# Minibinder design review: a trichothecene 3-O-acetyltransferase-like target

The target is a trichothecene 3-O-acetyltransferase-like N-terminal domain-containing protein from leotiomyceta.

Target sequence: MPEHQVYHVHPLGWEDDPEEERFKVTTLDYLSVQAYNNYALFFRLADEDKRNAAEVLKAGLKQTLSQVRHLCGIIKKDAAGGYLFYKKRDSTIQFIMQWLESEKYPLLNEIEQSHFSAVKLGDLNVWSVPLMTYGEKPKANLDNSQVVAAYKANFVRGGLVFIMHHHHYSNDVMGWAGLTHQLAENCYAIVNKTPFPDWDLKNLDRSRVTKPEPLEEAKVDGPPAPERHLE

Starting minibinder: MFFYFVFAFFFPDKNGVSSIALVVDWKPDDPYVKFKIIINNSDGSVKIYRYKIPAPKDRKEIMDKAFKPFKEYFDKYSK

The two are predicted to dock like this:
């Protein structure tokens, strides 16, 4: 068993929260499977910085949970047959810190060189919060009392692989952009001792995102070397 | 300096894709943000799409601009 610590973290300021909160699930994609979206962030990180990074990340997450309140909830079915997120004042989120520093596990640089391949990571159950496995088709419904989110920080030699599990009903792919940005900004505020930015509900609705500037196609690398065209 | 990586894992059942990654490479002094979308196929082959945009003043815009093409590839392979 790799060294790990399991935290059940509260949102910042949770003691002042309402006893119960209910959040209506927006019905943007009724046809999708009830599953968790898997989201990994990769960071280069020196060994001397790991302890501080762990504390900053935990604190930044607690602030983010205080802003994006439904993430601390569980999924419940309402009387009309729809779904809602249900949060109690004392609700917590599972946050695991895991230390994968032995030679059994890849260096961050090796993961980078593999182009962040799932194959290089190996058994994804190692990297994921228990019962959040994505090789199986997990069911997230009332029968399972599924949490909305859970997190695991995997410290490897040379870096960090941060795994975020968000139930598909909580946000779509563009909503991940907003949530990731908010988490990053909260962590930045902690490191720099500046005020936390406000959470904007528009961050979950990215329908009006402006497309990127034209690609730099003259500098686009071709396919990997094995696909070389013969003359 | 801070990298944002997006890693979405899904089964390579009907499309043969094992993962899609978004790699953002941004440095404070660089007038451009570079990012790439990496598609890892189940057979081990890799496709990489590279992007370069003028560095916006707002980090939120960086995330939005990088996630937009990522979503397009994700939608293509996740159906």
């Amino acid at each position: 068993m790799p060294e790990h610590q399991v935290y059940h973290v509260h949102p910042l300021g949770w003691e002042d929260d309402p006893e119960e909160e209910r959040f209506k699930v927006t019905t943007l994609d009724y046809l999708s499977v009830q599953a968790y979206n898997n989201y990994a962030l990769f960071f280069r990180l020196a060994d001397e910085d790991k302890r501080n990074a762990a504390e900053v990340l935990k604190a930044g997450l607690k602030q983010t949970l205080s802003q994006v309140r439904h993430l601390c909830g569980i999924i419940k079915k309402d009387a009309a047959g729809g779904y809602l997120f249900y949060k109690k004042r004392d609700s917590t989120i599972q946050f695991i810190m895991q230390w994968l520093e032995s030679e059994k596990y890849p260096l961050l640089n090796e993961i980078e060189q593999s182009h962040f391949s799932a194959v290089k990571l190996g058994d994804l159950n190692v990297w994921s919060v228990p019962l959040m496995t994505y090789g199986e088709k997990p069911k997230a419904n009332l029968d399972n009392s599924q949490v909305v989110a859970a997190y695991k920080a995997n410290f490897v030699r040379g870096g960090l692989v941060f795994i975020m599990h968000h139930h598909h009903y909580s946000n779509d792919v563009m909503g991940w952009a907003g949530l990731t940005h908010q988490l990053a900004e909260n962590c930045y505020a902690i490191v720099n001792k500046t005020p936390f930015p406000d959470w904007d509900l528009k961050n979950l609705d990215r329908s009006r995102v402006t497309k990127p500037e034209p690609l730099e196609e003259a500098k686009v690398d071709g396919p990997p070397a094995p696909e070389r065209h013969l003359e | 300096m801070f990298f944002y990586f997006v890693f979405a894992f899904f089964f390579p059942d009907k499309n043969g894709v094992s993962s899609i990654a978004l790699v953002v490479d941004w440095k404070p002094d660089d007038p451009y943000v570079k990012f790439k979308i990496i598609i890892n196929n189940s057979d081990g082959s890799v496709k990489i799409y590279r992007y370069k945009i003028p560095a916006p003043k707002d980090r939120k815009e960086i995330m939005d601009k990088a996630f937009k093409p990522f979503k397009e590839y994700f939608d293509k392979y996740s159906k």

All structures and binding effects described here were predicted by computation, not measured.

## 1. Lys68→Asp

Lys68, in the binder's helix, lay against target Val209. Replacing it with aspartate was predicted to impair binding, so the starting design remained the parent, the best design so far. Asp68 only grazed target Met174, the binder shifted, and nearby helix contacts with target Val209 and Pro212 disappeared. A short, charged side chain probably suited this nonpolar patch poorly.

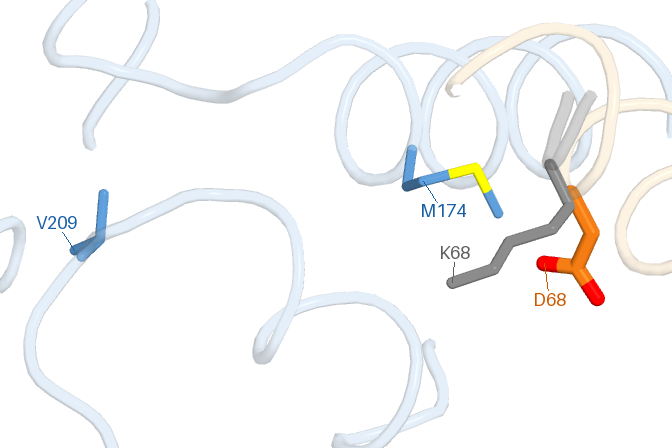
Lys68→Asp with target Met174 and Val209, showing the old side chain in gray, the new one in orange and target residues in blue. The close-ups each come from a single predicted structure, whose polar contacts are dashed; some don't hold up in repeat predictions, and the text doesn't count them.

## 2. Ala21→Val and Lys68→Ala

Ala21, on the binder's second strand, touched target Phe116, while Lys68 met target Val209. This mutant was predicted to bind better and became the parent. Val21 kept the Phe116 contact, and Ala68 met target Lys211. In a shifted pose, binder Phe5 reached target Thr180, and binder Phe9 and Phe74 replaced Phe67 against target Trp176. Fuller nonpolar packing may explain the gain, but neither edit was tested alone.

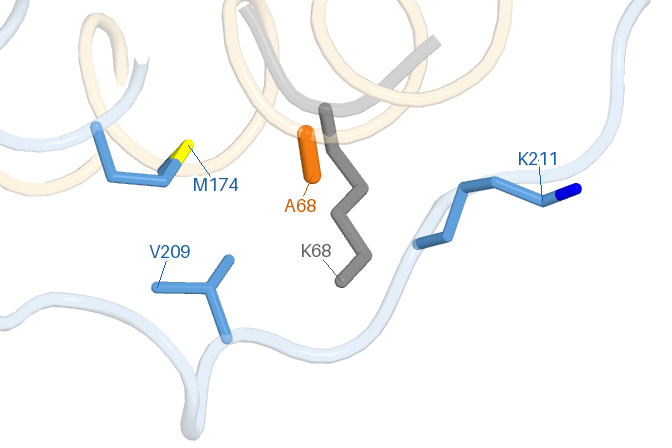
Lys68→Ala with target Met174, Val209 and Lys211.

## 3. Gly16→Pro

Gly16 sat in a binder loop without lasting target contact. The predicted effect of proline was positive, and the edit was carried forward. Pro16 also stayed clear of the target, but binder Phe9 gained packing with target Tyr39, and binder Phe10 with target Ala40. Proline restricts the backbone, so it may have steadied the neighboring first strand.

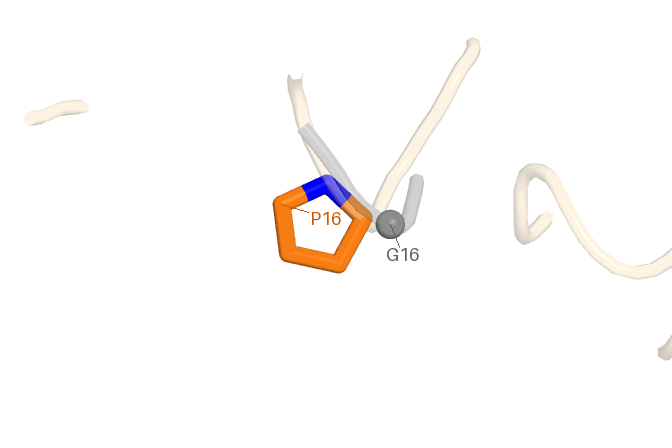
Gly16→Pro, with no target residue near enough to be drawn.

## 4. Asn41→Phe

Asn41, on the binder's third strand, had no regular partner on the target. Predicted binding was essentially unchanged with phenylalanine, and the parent stayed. The ring found no partner either, which probably explains the indifference, although binder Glu72 picked up a contact with target Lys211.

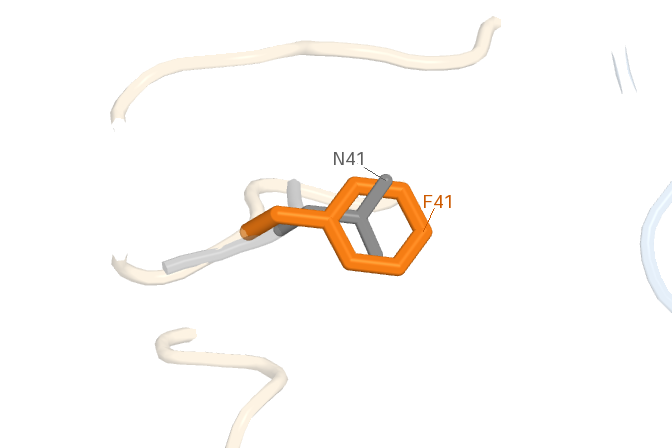
Asn41→Phe, with no target residue within drawing range.

## 5. Ala8→Leu and Phe10→Met

On the binder's first strand, Ala8 and Phe10 formed backbone hydrogen bonds with target Ala40 and Asn38, respectively. Ala8 also touched target Phe42, while Phe10 packed against target Ala40, Ala118, Leu121 and Leu124 and hydrogen-bonded to Tyr134 through its backbone.

The pair was predicted to destabilize the complex and was dropped. The strand pairing survived, and Leu8 reached target Phe116, displacing binder Val23 from it. Met10 touched target Asn38, Leu124 and Ile163 but lost the ring's other partners. Either crowding at position 8 or poorer filling at position 10 could have been responsible.

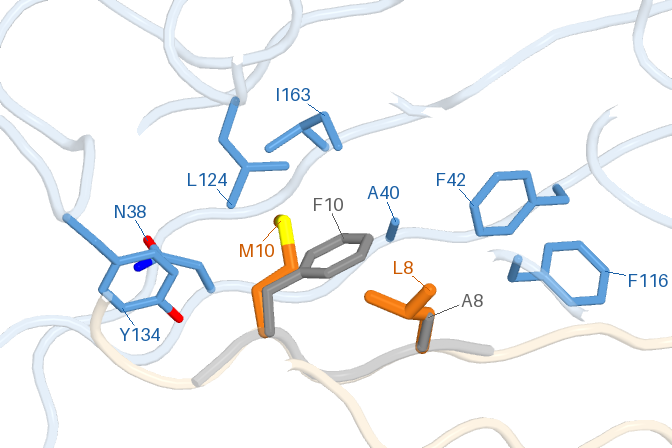
Phe10→Met and Ala8→Leu with target Asn38, Ala40, Phe42, Phe116, Leu124, Tyr134 and Ile163.

## 6. Val23→Lys and Arg59→His

Val23, on the second strand, rested on target Phe116, and Arg59, in the helix, formed a salt bridge with target Glu185. The mutant was predicted to bind far worse and was discarded. Lys23 traded Phe116 for a salt bridge with target Glu112, while His59 barely reached target His181 and Glu185. Binder Phe5 and Ala8 also lost packing. The new ion pair apparently could not repay these losses, though each edit's share is unknown.

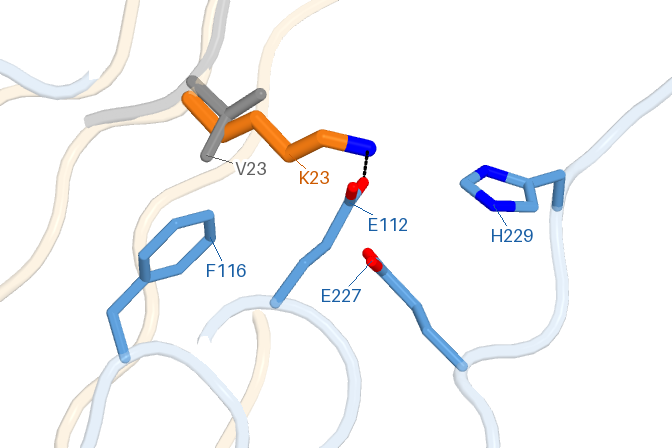
Val23→Lys with target Glu112, Phe116, Glu227 and His229.

## 7. Phe7→Ile and Asp64→Met

Phe7, on the first strand, packed against target Tyr39, Leu41 and Trp176, and helix residue Asp64 touched target Val209. Together the edits had a negative predicted effect, leaving the parent in place. Met64 added target Ala177, but Ile7 lost Tyr39, and binder Phe9 and Phe74 gave way to Phe67 at Trp176. Removing a ring may have loosened this aromatic cluster, although Met64 could have contributed.

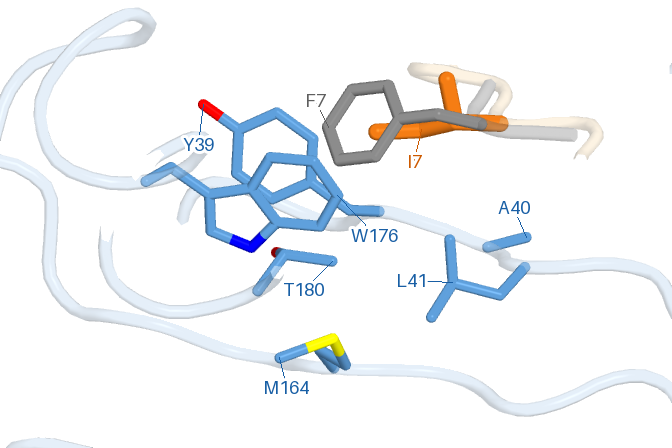
Phe7→Ile with target Tyr39, Leu41, Trp176 and Thr180 among the surrounding residues.

## 8. Pro28→Asp and Arg50→Pro

Pro28 lay in a binder loop with no persistent target contact, and Arg50, on the fourth strand, brushed target Leu215. The mutant was predicted to bind about as well as the parent and was not adopted. Asp28 remained unengaged, Pro50 settled against Leu215, and binder Glu72 met target Lys211. These peripheral contacts seemed to matter little.

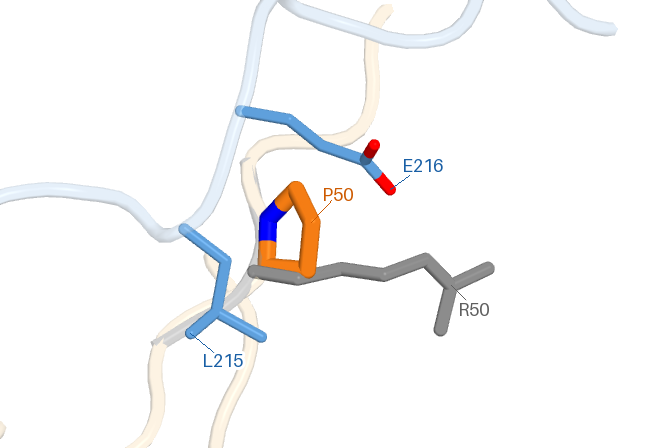
Arg50→Pro with target Leu215 and Glu216.

## 9. Phe9→Leu and Lys52→Arg

Phe9, on the first strand, contacted target Asn37, Tyr39 and Trp176, while Lys52, on the fourth, touched target Leu215. These edits were predicted to impair binding severely, and neither was kept. Arg52 preserved its contact, but Leu9 retained only Tyr39, and binder Phe67 replaced Phe74 at Trp176. The missing ring is the likelier cause, though it was not tested separately.

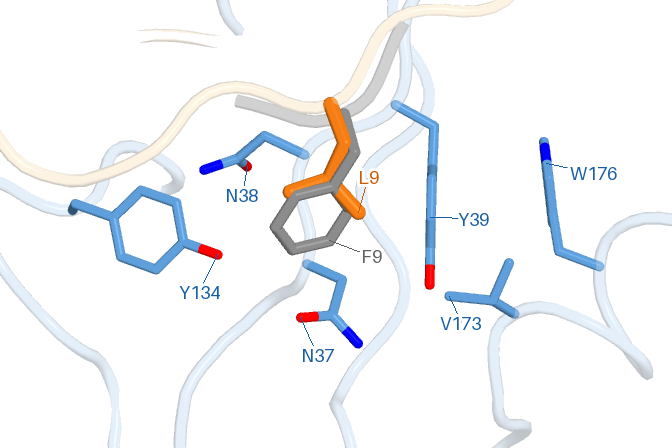
Phe9→Leu with nearby target residues, including Asn37, Tyr39 and Trp176.

## 10. Lys65→Ser

Helix residue Lys65 leaned on target Pro212. Serine made no appreciable difference to predicted binding, so the parent was retained. Ser65 only skimmed target Val209 and Pro212, suggesting that the lysine's packing had contributed little.

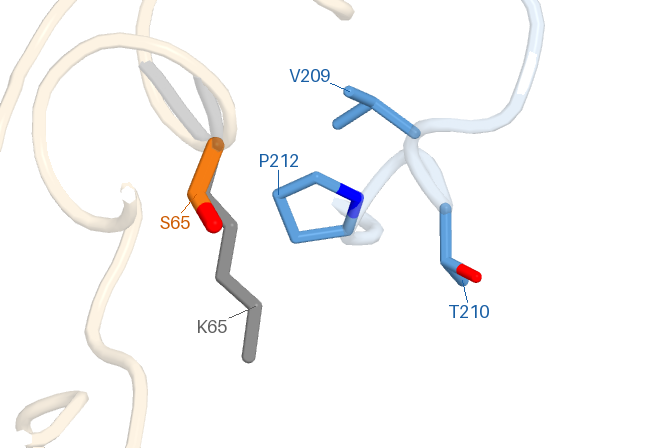
Lys65→Ser with target Val209, Thr210 and Pro212.

## 11. Phe10→His and Ile48→Leu

Phe10 paired with the backbone of target Asn38 and filled the space among target Ala40, Ala118, Leu121 and Leu124. Ile48, on the fourth strand, lightly touched target His115, Lys219 and Asp221.

Predicted to destabilize the complex greatly, this mutant was set aside. His10 lost the pairing and packing, keeping only faint contact with target Tyr134, and binder Phe5 and Ala8 lost packing too. Leu48 gained a backbone hydrogen bond with target Ala218. A polar ring in a nonpolar pocket probably unsettled the first strand, although an effect of Leu48 cannot be excluded.

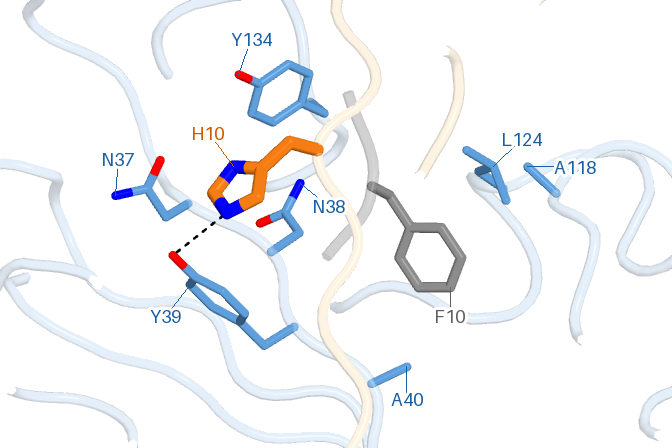
Phe10→His with surrounding target residues, including Asn38, Ala40, Ala118, Leu124 and Tyr134.

## 12. Phe9→Tyr

The binder's Phe9 ring sat against target Asn37, Tyr39 and Trp176. With tyrosine, the predicted effect was neutral, and the parent stood. Tyr9 kept those partners and added a hydrogen bond to Asn37. Alongside the Leu9 mutant, this suggests that the ring mattered more than the extra bond, which may merely have replaced one to water.

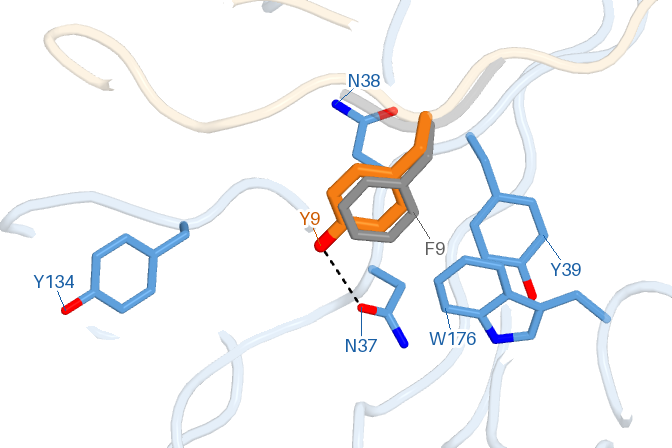
Phe9→Tyr with target Asn37, Asn38, Tyr39, Tyr134 and Trp176.

## 13. Ser19→Leu

Ser19, on the second strand, made glancing contact with target Phe116 and Ala118. Leucine was predicted to bind worse and was not retained. It only grazed target Phe116 and Leu121. Binder Ile48 gained target His115, but binder Ala8, Phe10 and Met63 lost target Phe42, Ala118 and His181, respectively. The nonpolar bulk seemed to disturb existing packing without finding a seat of its own.

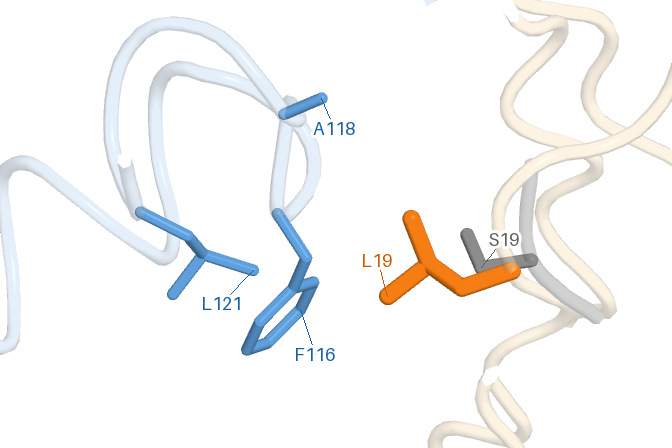
Ser19→Leu with target Phe116, Ala118 and Leu121.

## 14. Ala68→Phe

Ala68, in the helix, touched target Lys211. Phenylalanine was predicted to impair binding, so alanine stayed. Phe68 lay on target Val209 instead, while binder Ala8 lost target Phe42 and binder Met63 lost target His181. The ring may have nudged the binder out of position. Since aspartate had also fared poorly, small size and lack of charge may both help here.

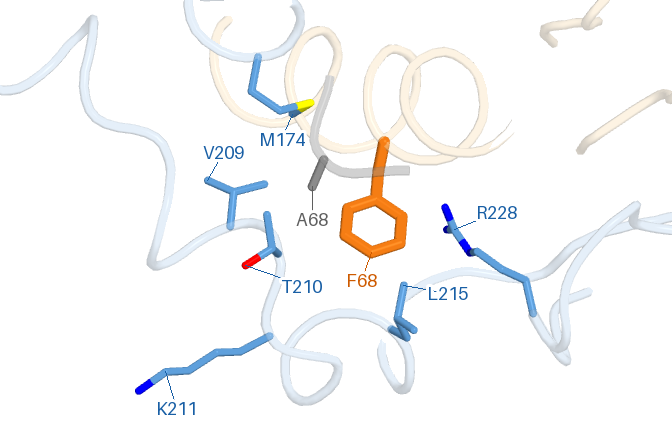
Ala68→Phe with nearby target residues, including Met174, Val209 and Lys211.

## 15. Phe5→Tyr and Glu72→Trp

Phe5, on the first strand, packed against target Leu41 and Thr180, and helix residue Glu72 barely met target Lys211. The predicted effect was negative, and both edits were dropped. Trp72 lay against Lys211, but Tyr5 had no stable contact. The binder shifted, and its Tyr4, Phe7 and Ala8 lost target Arg44, Tyr39 and Phe42, respectively. Either a poorly accommodated hydroxyl or the bulky tryptophan could have driven the movement.

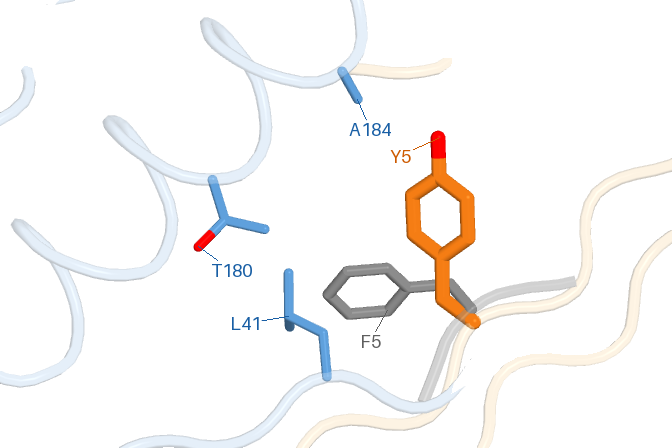
Phe5→Tyr with target Leu41, Thr180 and Ala184.

## 16. Phe35→Lys

Phe35, on the third strand, had only marginal contact with target Pro212. The lysine mutant was predicted to bind much worse, and the parent was kept. Lys35 made the same marginal contact, so the interface did not explain the result. The phenylalanine may have supported the binder's own fold.

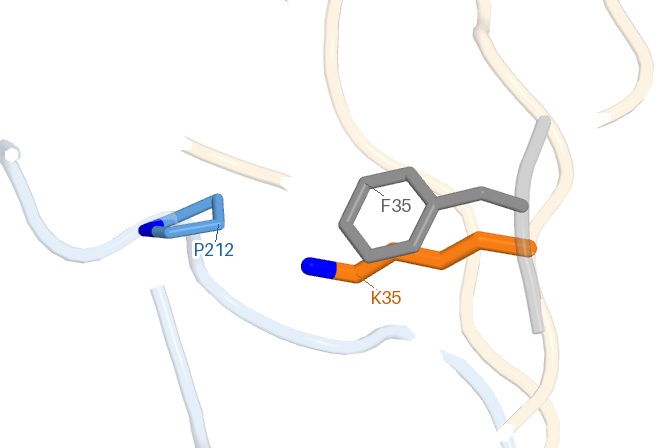
Phe35→Lys with target Pro212.

## 17. Ser19→Asn and Asn41→Phe

Ser19 lightly touched target Phe116 and Ala118, while Asn41 had no steady partner. This combination was predicted to stabilize the complex and became the parent. Asn19 hydrogen-bonded to the backbone of Phe116 and packed against target Ser117 and Ala118, and binder Phe10 gained target Tyr39. Phe41 again stayed unengaged and had been neutral alone on the same parent, so Asn19 probably supplied the gain. Its amide could bond to the target's loop as leucine could not.

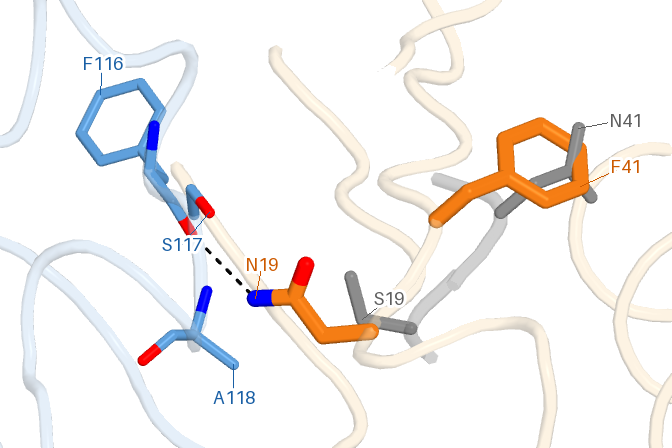
Ser19→Asn and Asn41→Phe with target Phe116, Ser117 and Ala118.

## The best design and what the target favors

Mutant 17 was the best overall, carrying Gly16→Pro, Ser19→Asn, Ala21→Val, Asn41→Phe and Lys68→Ala. It was predicted to bind far better than the starting design, with a confidently modelled interface.

Final sequence: MFFYFVFAFFFPDKNPVSNIVLVVDWKPDDPYVKFKIIINFSDGSVKIYRYKIPAPKDRKEIMDKAFAPFKEYFDKYSK

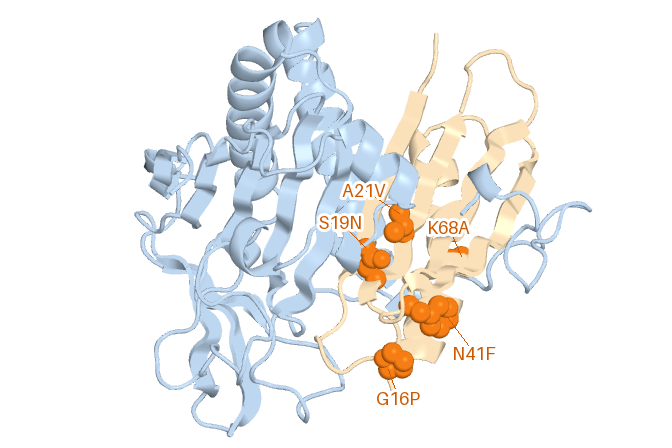
The final complex, with the target in pale blue, the binder in pale orange and side chains differing from the start as orange spheres.

The predictions favor a binder whose first strand pairs with the target, joining binder Val6, Ala8 and Phe10 to the backbone of target Phe42, Ala40 and Asn38. Phenylalanine suits binder positions 5, 7 and 10, and phenylalanine or tyrosine suits position 9. These rings cover target Tyr39, Leu41, Trp176, Thr180 and the pocket near Leu121 and Leu124. Every mutant that replaced one with a nonaromatic or histidine side chain was predicted to bind worse, though each carried another edit.

At the target's His115–Ala118 loop, the models favor valines at binder positions 21 and 23 against Phe116, with Asn19 and Asn40 hydrogen-bonding to the backbone. In the binder's helix, they retain Arg59 opposite target Glu185, and Phe67, Phe70 and Phe74 over the target surface from Val173 to Ala177. Alanine at 68 and proline at 16 complete the preferred pattern.

The predictions argue against leucine at binder position 19, aspartate or phenylalanine at 68, and lysine in place of Phe35. Added contacts around target Lys211, Pro212 and Leu215 brought no clear predicted benefit by themselves, and new contacts generally failed to compensate when the first strand lost its packing.